Interviewer: The target is a 2-amino-thiazoline-4-carboxylic acid hydrolase from Bacteroidota, with this sequence: MKKETNTQKISHLKRREIQAPIVSAIINGFIKELGKERTLEILSKIIEKDAIDSGRLLADKFKGNSISELSKLIREVWCDEGAMIIDVLKETENEFHFNVTKCCYVEVYKKLNVSELGKCLSCDRDFSFNDGFNPEIKLERSQTIMEGADHCDFRYFKK

The starting design is a 64-residue minibinder: QGRDGTREGKEKFIEMIIEYILRMGFGPFDDDQDGEEIIEIMEEMLEMFEEFMRRMRERRRDDD

Backbone model:
Amino acid sequence: MKKETNTQKISHLKRREIQAPIVSAIINGFIKELGKERTLEILSKIIEKDAIDSGRLLADKFKGNSISELSKLIREVWCDEGAMIIDVLKETENEFHFNVTKCCYVEVYKKLNVSELGKCLSCDRDFSFNDGFNPEIKLERSQTIMEGADHCDFRYFKK
Amino acid sequence: QGRDGTREGKEKFIEMIIEYILRMGFGPFDDDQDGEEIIEIMEEMLEMFEEFMRRMRERRRDDD
């Protein structure tokens, strides 16, 4: 058995599990100061900028910004440790369509009873992420598990 | 004439704090950071927020 002095890498899901309680508490505090509508507007603008920057950095990390690199990123980062289970419907050079049938990120925010914040902090980022990753890739998605649907319907198209 | 300056000033300050919090530890991009480092960052963010709220309460009292 290995002695416990090691630093352990953590998955994207575990990172969100650590972050969400504290970030949610802080945002709820700002809601008390400004009201919900205005706070979420401010948060959404900042999330948009952060998502674009992250898309750009991940395209650099994956050494490309094609549908192929995007599908690899989604499988290796977003689905890591089974955090999302996806059902792939189509995957070509120009299209990557899948349904998310289980999403553990949803459980993180539902346990905290802040699913609306979860949508803003997580689901809504996905559109702006593409603007940074590759602005020629468009995401269409009409429903999410966070909002109560039975699946998220991701449809990526390269212009 | 700047009647909305207090609310607008508060909103800009909160925007700066939210932006700082997101840059310090919350983002869409995973990295290989140590879980203990993330916890320390989150605790620092909570301390900063609690100090911000305390100062906001003091400002309201001073405006009485």
């Amino acid at each position: 058995m290995k002695k416990e002095t090691n630093t352990q890498k953590i998955s994207h899901l575990k990172r969100r599990e650590i972050q969400a309680p504290i970030v949610s508490a802080i945002i709820n505090g700002f809601i008390k100061e400004l009201g919900k509508e205005r706070t979420l507007e401010i948060l959404s603008k900042i999330i948009e900028k952060d998502a674009i920057d992250s898309g750009r950095l991940l395209a650099d990390k994956f050494k490309g910004n094609s549908i192929s690199e995007l599908s690899k990123l989604i499988r290796e980062v977003w689905c890591d440790e089974g955090a999302m289970i996806i059902d792939v419907l189509k995957e070509t050079e120009n299209e990557f369509h899948f349904n998310v049938t289980k999403c553990c990120y949803v459980e993180v925010y539902k346990k905290l009873n802040v699913s609306e914040l979860g949508k803003c902090l997580s689901c809504d980022r996905d559109f702006s992420f593409n603007d940074g990753f590759n602005p020629e890739i468009k995401l269409e998605r009409s429903q999410t598990i966070m909002e109560g649907a039975d699946h998220c319907d991701f449809r990526y198209f390269k212009k | 004439q700047g009647r909305d300056g207090t609310r607008e000033g508060k909103e800009k300050f909160i925007e700066m704090i939210i932006e700082y919090i997101l840059r310090m530890g919350f983002g869409p991009f995973d990295d290989d950071q140590d879980g203990e480092e993330i916890i320390e960052i989150m605790e620092e963010m909570l301390e900063m927020f609690e100090e911000f709220m305390r100062r906001m309460r003091e400002r309201r009292r001073d405006d009485d």

What is the site like?

Designer: It is mostly helical, mixing hydrophobic and charged residues, and includes a loop near the target's N-terminus. Every structure and outcome here is computed, with no binding measurements behind it.

Interviewer: Is I21K+I38V+F49H, spanning both binder helices, a gain or a loss for binding?

Designer: The starting design, our reference, has no reliable pose from which to read contacts. The prediction is a loss. The variant also lacks a settled pose, so the cause is unclear.

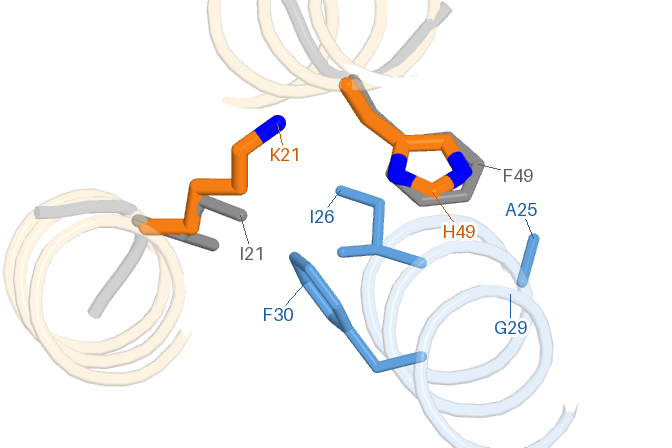
F49H and I21K are shown near target A25, I26, G29 and F30, with old side chains gray, new ones orange and target residues blue. In every panel, a dashed line is a polar contact in that particular model; the text follows the consensus of the predictions, so the two can differ.

Interviewer: Does T6R, early in the binder's first helix, gain or lose affinity?

Designer: Neither; predicted affinity is conserved. Neither the threonine nor the arginine can be placed against the target with confidence, and the reference stays.

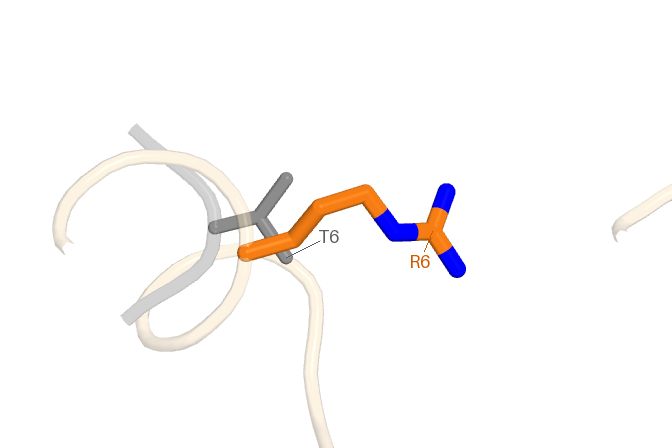
T6R is shown with no target residue near enough to draw.

Interviewer: What happens to binding with E15G+E19L+I39D?

Designer: It is predicted to go down. The first helix loses acidic side chains and the second gains one, but without a dependable pose, contacts offer no explanation.

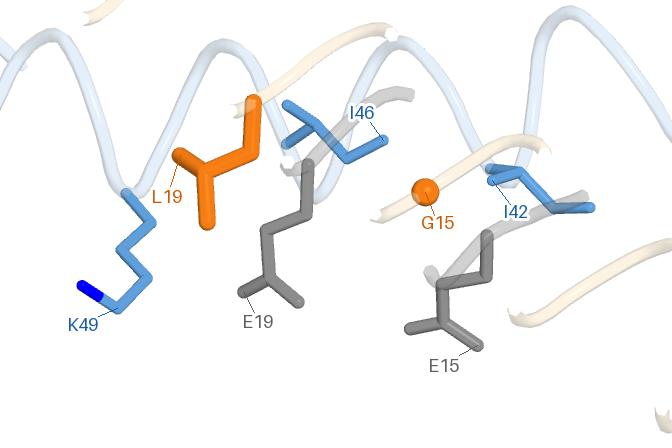
E15G and E19L are shown with target I42, I46 and K49.

Interviewer: How would you describe the impact of F26Y, which adds a hydroxyl to the ring at the end of the first helix?

Designer: Negative, by the prediction. The binder's placement remains uncertain, so I cannot say what the hydroxyl meets.

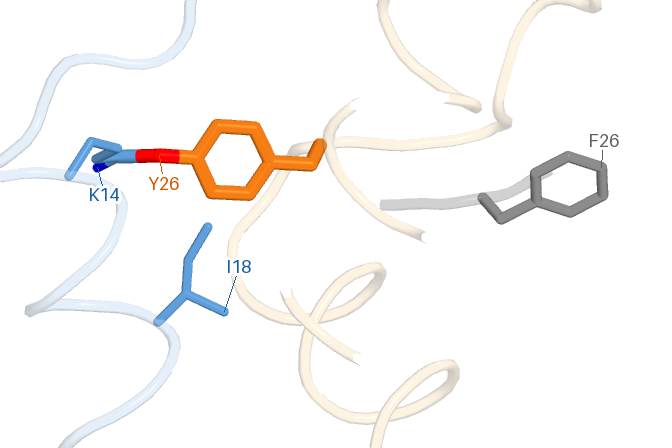
F26Y is shown near target K14 and I18, with the old binder laid onto the new pose.

Interviewer: Would I14M+E15V+P28V, in the first helix and the following loop, be preferred over the reference?

Designer: Yes, it is predicted to bind far better, and it becomes the reference. A defined pose appears. Binder M14 nestles among target F30, T39, I42 and L43, binder V15 rests on target I46, and binder V28 grazes target S54. A flexible methionine and a nonpolar valine plausibly suit that hydrophobic patch, though no single edit can take the credit.

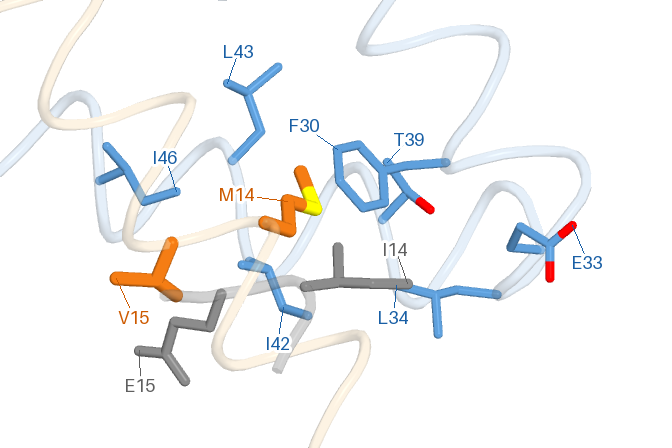
I14M and E15V are shown with target F30, T39, I42, L43 and I46.

Interviewer: Does I38E weaken binding?

Designer: Binder I38, in the second helix, lies against target I10, R15, I18 and Q19. Yes, predicted binding weakens. The glutamate forms a salt bridge with target R15 but gives up the packing, and binder D31 and Q33 lose their respective links to target K61 and R15. The new charge pair apparently cannot repay those losses.

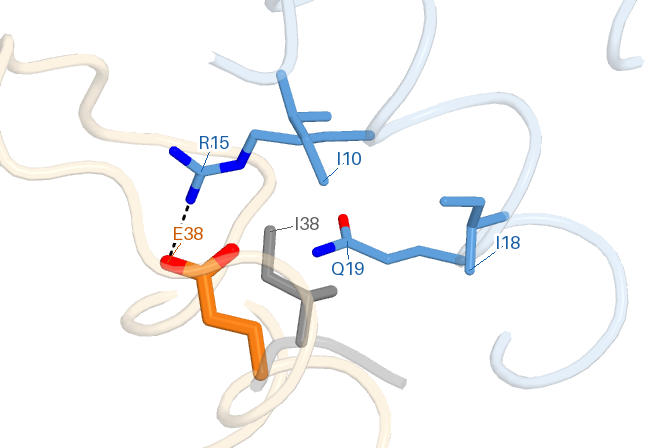
I38E is shown with target I10, R15, I18 and Q19.

Interviewer: Is E11Q a gain or a loss, in your view?

Designer: Binder E11, in the first helix, touches target L34 and I42 and forms a salt bridge with target R38. The edit is a predicted loss. Glutamine keeps the packing but offers that arginine only a hydrogen bond. Since the shape hardly changes, the negative charge probably matters.

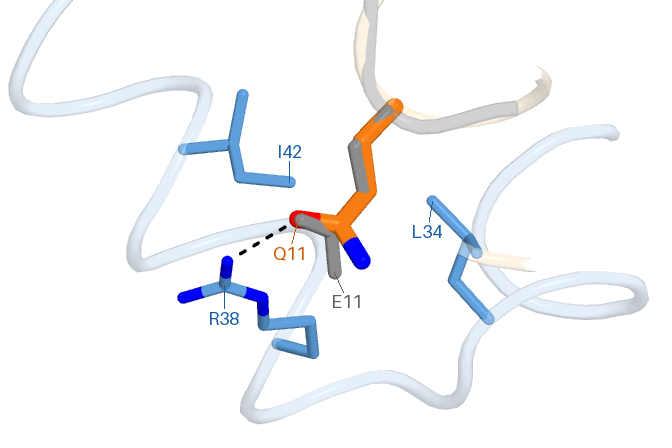
E11Q is shown with target L34, R38 and I42.

Interviewer: Does F49K gain or lose affinity against the reference?

Designer: Binder F49, in the second helix, covers target I26, G29 and F30. The variant loses predicted affinity. Of those residues, lysine reaches only I26, and other contacts shift, with binder D31 losing its salt bridge to target K61. A flat ring likely fills the space over the target's glycine better than a slender, charged chain.

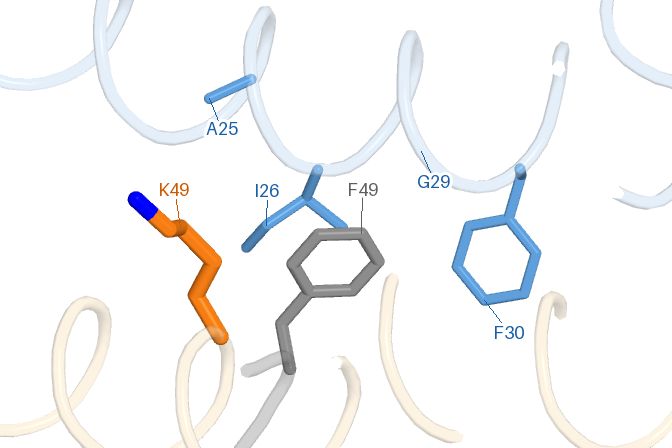
F49K is shown with target A25, I26, G29 and F30.

Interviewer: What happens to binding with M42I?

Designer: Binder M42, also in the second helix, sits on target Q19 and I22. Binding is expected to go down. Isoleucine keeps those partners, and some packing on target I26 appears elsewhere, but binder Q33 and I38 let go of target R15, and binder M56 leaves target E33. The branched side chain may subtly reseat the helix.

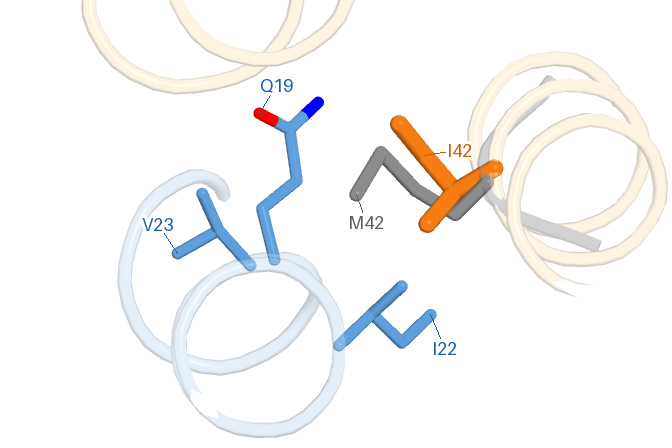
M42I is shown with target Q19, I22 and V23.

Interviewer: How would you describe the impact of F26S?

Designer: Binder F26 now leans on target R16, Q19 and L121, with a backbone hydrogen bond to that arginine. The predicted impact is strongly positive, and this variant becomes the reference. Serine only brushes target Q8, R15 and Q19. However, backbone hydrogen bonds appear from binder I21 to target Q19 and from binder G27 to target Q8, while binder I18 reaches target I26. Removing the bulky ring may let its neighbours settle closer.

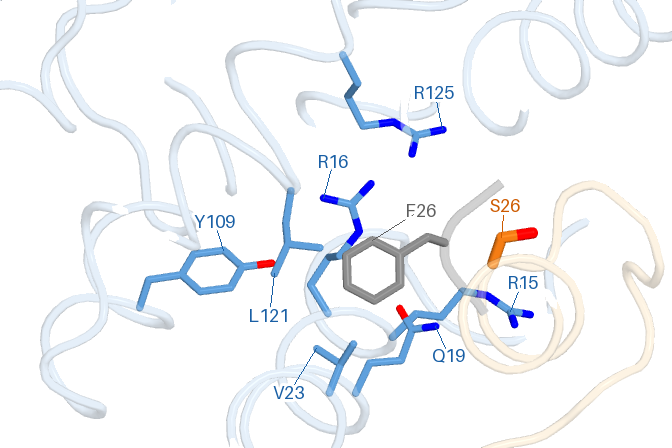
F26S is shown with target R15, R16, Q19 and L121.

Interviewer: Would R23E be preferred over the reference?

Designer: Binder R23, in the first helix, pairs with target D53, though it lies near the positive target K49. No, the reference is predicted to bind far better. Glutamate merely skims target D50, and the salt bridge is gone. Binder E19 also loses target K49, and the binder's loop loses hydrogen bonds to target T7 and Q8. A negative charge is probably unwelcome beside the target's aspartates.

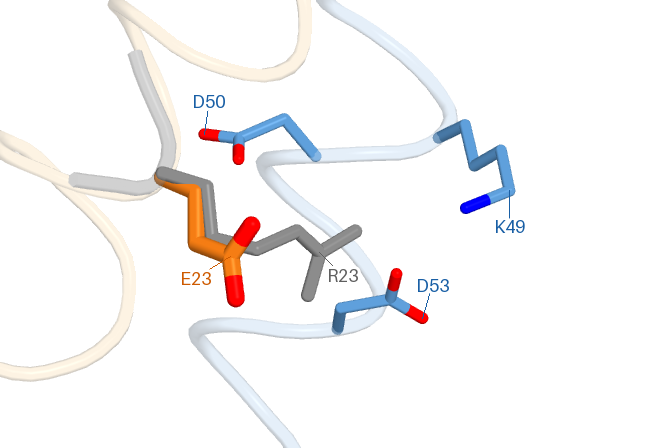
R23E is shown with target K49, D50 and D53.

Interviewer: Does F13M+I21Y+F49K weaken binding?

Designer: Binder F13 and F49 both contact target F30, while binder I21 touches target V23 and bonds to target Q19. Yes, predicted binding falls sharply. The methionine scarcely reaches target F30, and the lysine retains only target I26. The tyrosine spreads over target I22, V23 and I26 without the backbone bond, and loop contacts with target T7 and Q8 disappear. Uncovering target F30 may contribute, as F49K alone suggests, but the blame cannot be divided.

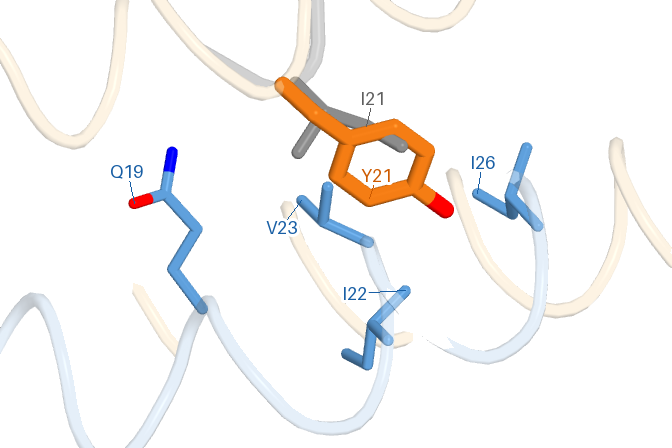
I21Y is shown with target Q19, I22, V23 and I26.

Interviewer: Is D32E, in the binder's loop, a gain or a loss?

Designer: The aspartate makes only glancing contact with target K9. The prediction is a wash, so the reference stays. Glutamate touches the same lysine just as lightly, suggesting that extra reach adds little here.

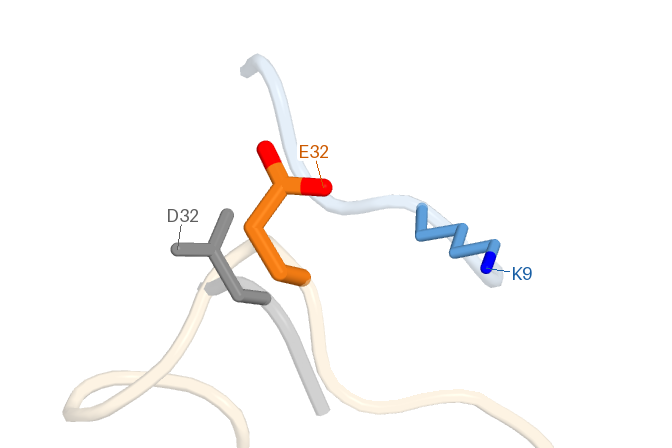
D32E is shown with target K9.

Interviewer: Does I21V gain or lose affinity?

Designer: Binder I21 has its contact with target V23 and its backbone bond to target Q19. Predicted affinity is conserved, and the edit is not kept. Valine still meets target V23, and although the bond goes, binder L22 picks up target I47. These small changes may offset each other.

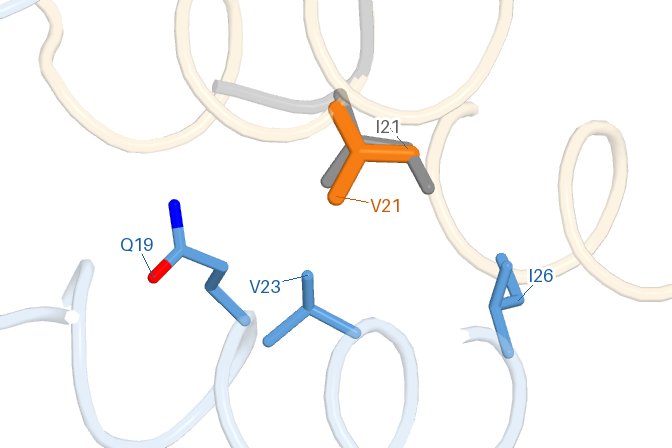
I21V is shown with target Q19, V23 and I26.

Interviewer: What happens to binding with M14L+Q33L+R60K?

Designer: Binder M14 fills the patch around target F30, binder Q33 hydrogen-bonds to target R15, and binder R60, late in the second helix, pairs with target E33. Modelled binding goes down. Binder L14 keeps target F30 and I42 but misses target T39 and L43. Binder L33 only grazes target K9 and I10, and binder K60 finds no lasting partner. Each edit sacrifices a contact, so any could contribute.

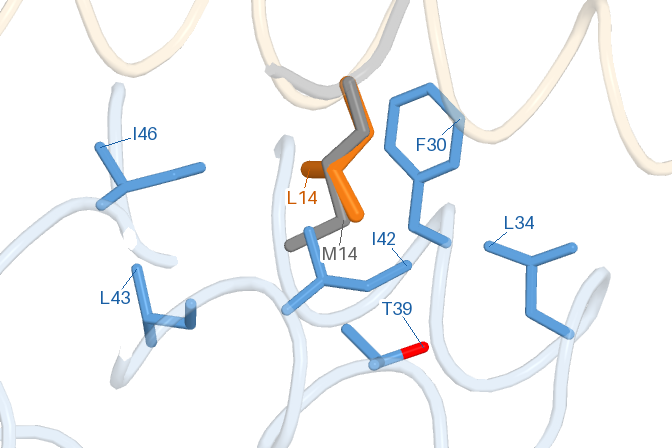
M14L is shown with target F30, T39, I42 and L43.

Interviewer: How would you describe the impact of R7A?

Designer: Binder R7, early in the first helix, sits near target R38, another positive charge. The computed impact is negligible, and the reference stands. Alanine removes that pairing and lightly touches target L34. Any repulsion is probably weak at this edge of the interface.

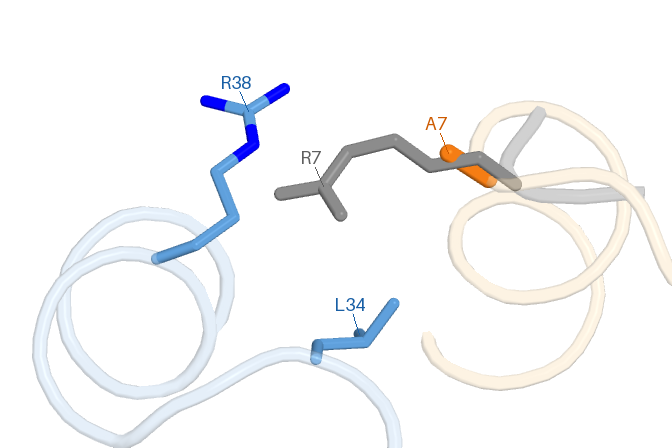
R7A is shown with target L34 and R38.

Interviewer: Would E19R be preferred over the reference?

Designer: Binder E19, in the first helix, rests on target I46 and forms a salt bridge with target K49. No; neither is predicted to bind better, so the glutamate stays. Arginine forms a salt bridge with target D53 instead. With both charges available on this target helix, one pairing can apparently replace the other.

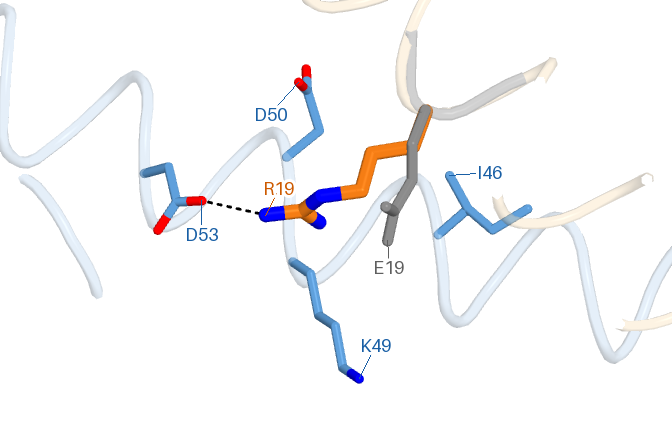
E19R is shown with target I46, K49, D50 and D53.

Interviewer: Does K10F+G25Y+F49V weaken binding?

Designer: Binder K10 lies along target E33 and L34, pairing with the glutamate. Binder G25 makes a backbone hydrogen bond to target R15, and binder F49 covers target I26, G29 and F30. Yes, predicted binding weakens greatly. The phenylalanine keeps the packing without the salt bridge, and the valine misses target G29. The tyrosine trades the backbone bond for hydrogen bonds to target R16 and Y109, while binder I17 and I18 lose target I26. Added bulk may displace the first helix, but these edits are not tested separately.

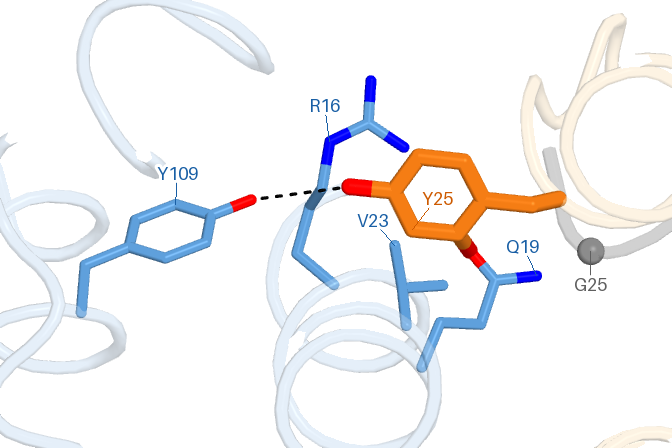
G25Y is shown with target R16, Q19, V23 and Y109.

Interviewer: Which design comes out best overall?

Designer: The one carrying I14M+E15V+F26S+P28V. It has a confidently modelled interface and is predicted to bind far better than the start. Its sequence is: QGRDGTREGKEKFMVMIIEYILRMGSGVFDDDQDGEEIIEIMEEMLEMFEEFMRRMRERRRDDD

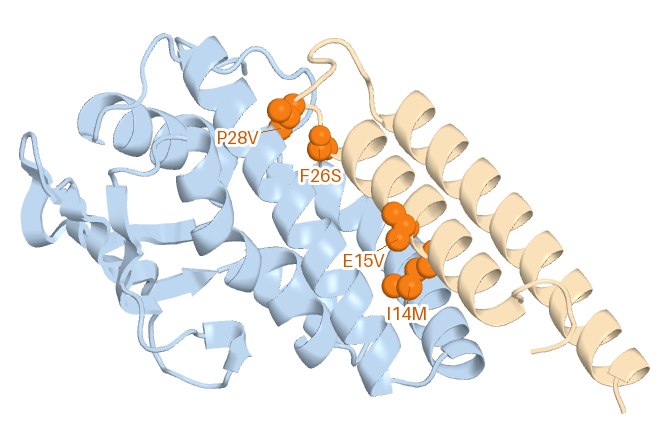
The whole final complex is shown with the target pale blue, the binder pale orange and side chains that differ from the start as orange spheres.

Interviewer: So what does this target want from a binder?

Designer: The predictions favor a hydrophobic face built from both helices. Binder F13, M14, V15, I17 and I18 cover the patch around target I26, F30 and I46, though their individual shares are unresolved. On the binder's second helix, the favored side chains are nonpolar at 38, methionine over isoleucine at 42, and aromatic at 49. Isoleucine and valine both serve at binder position 21.

Around that face, they favor an acid at binder position 11 for target R38 and arginine at binder position 23 for target D53. They also favor a small residue, serine, at binder position 26, just before the loop where binder G27 and D31 hold target T7 to K9 and binder V28 meets target L57 and L58. Binder positions 7, 19 and 32 tolerate the edits tried. The things to avoid in the binder are charge at 38 or 49, neutralizing 11, reversing the charge at 23, and a bulky ring at 26.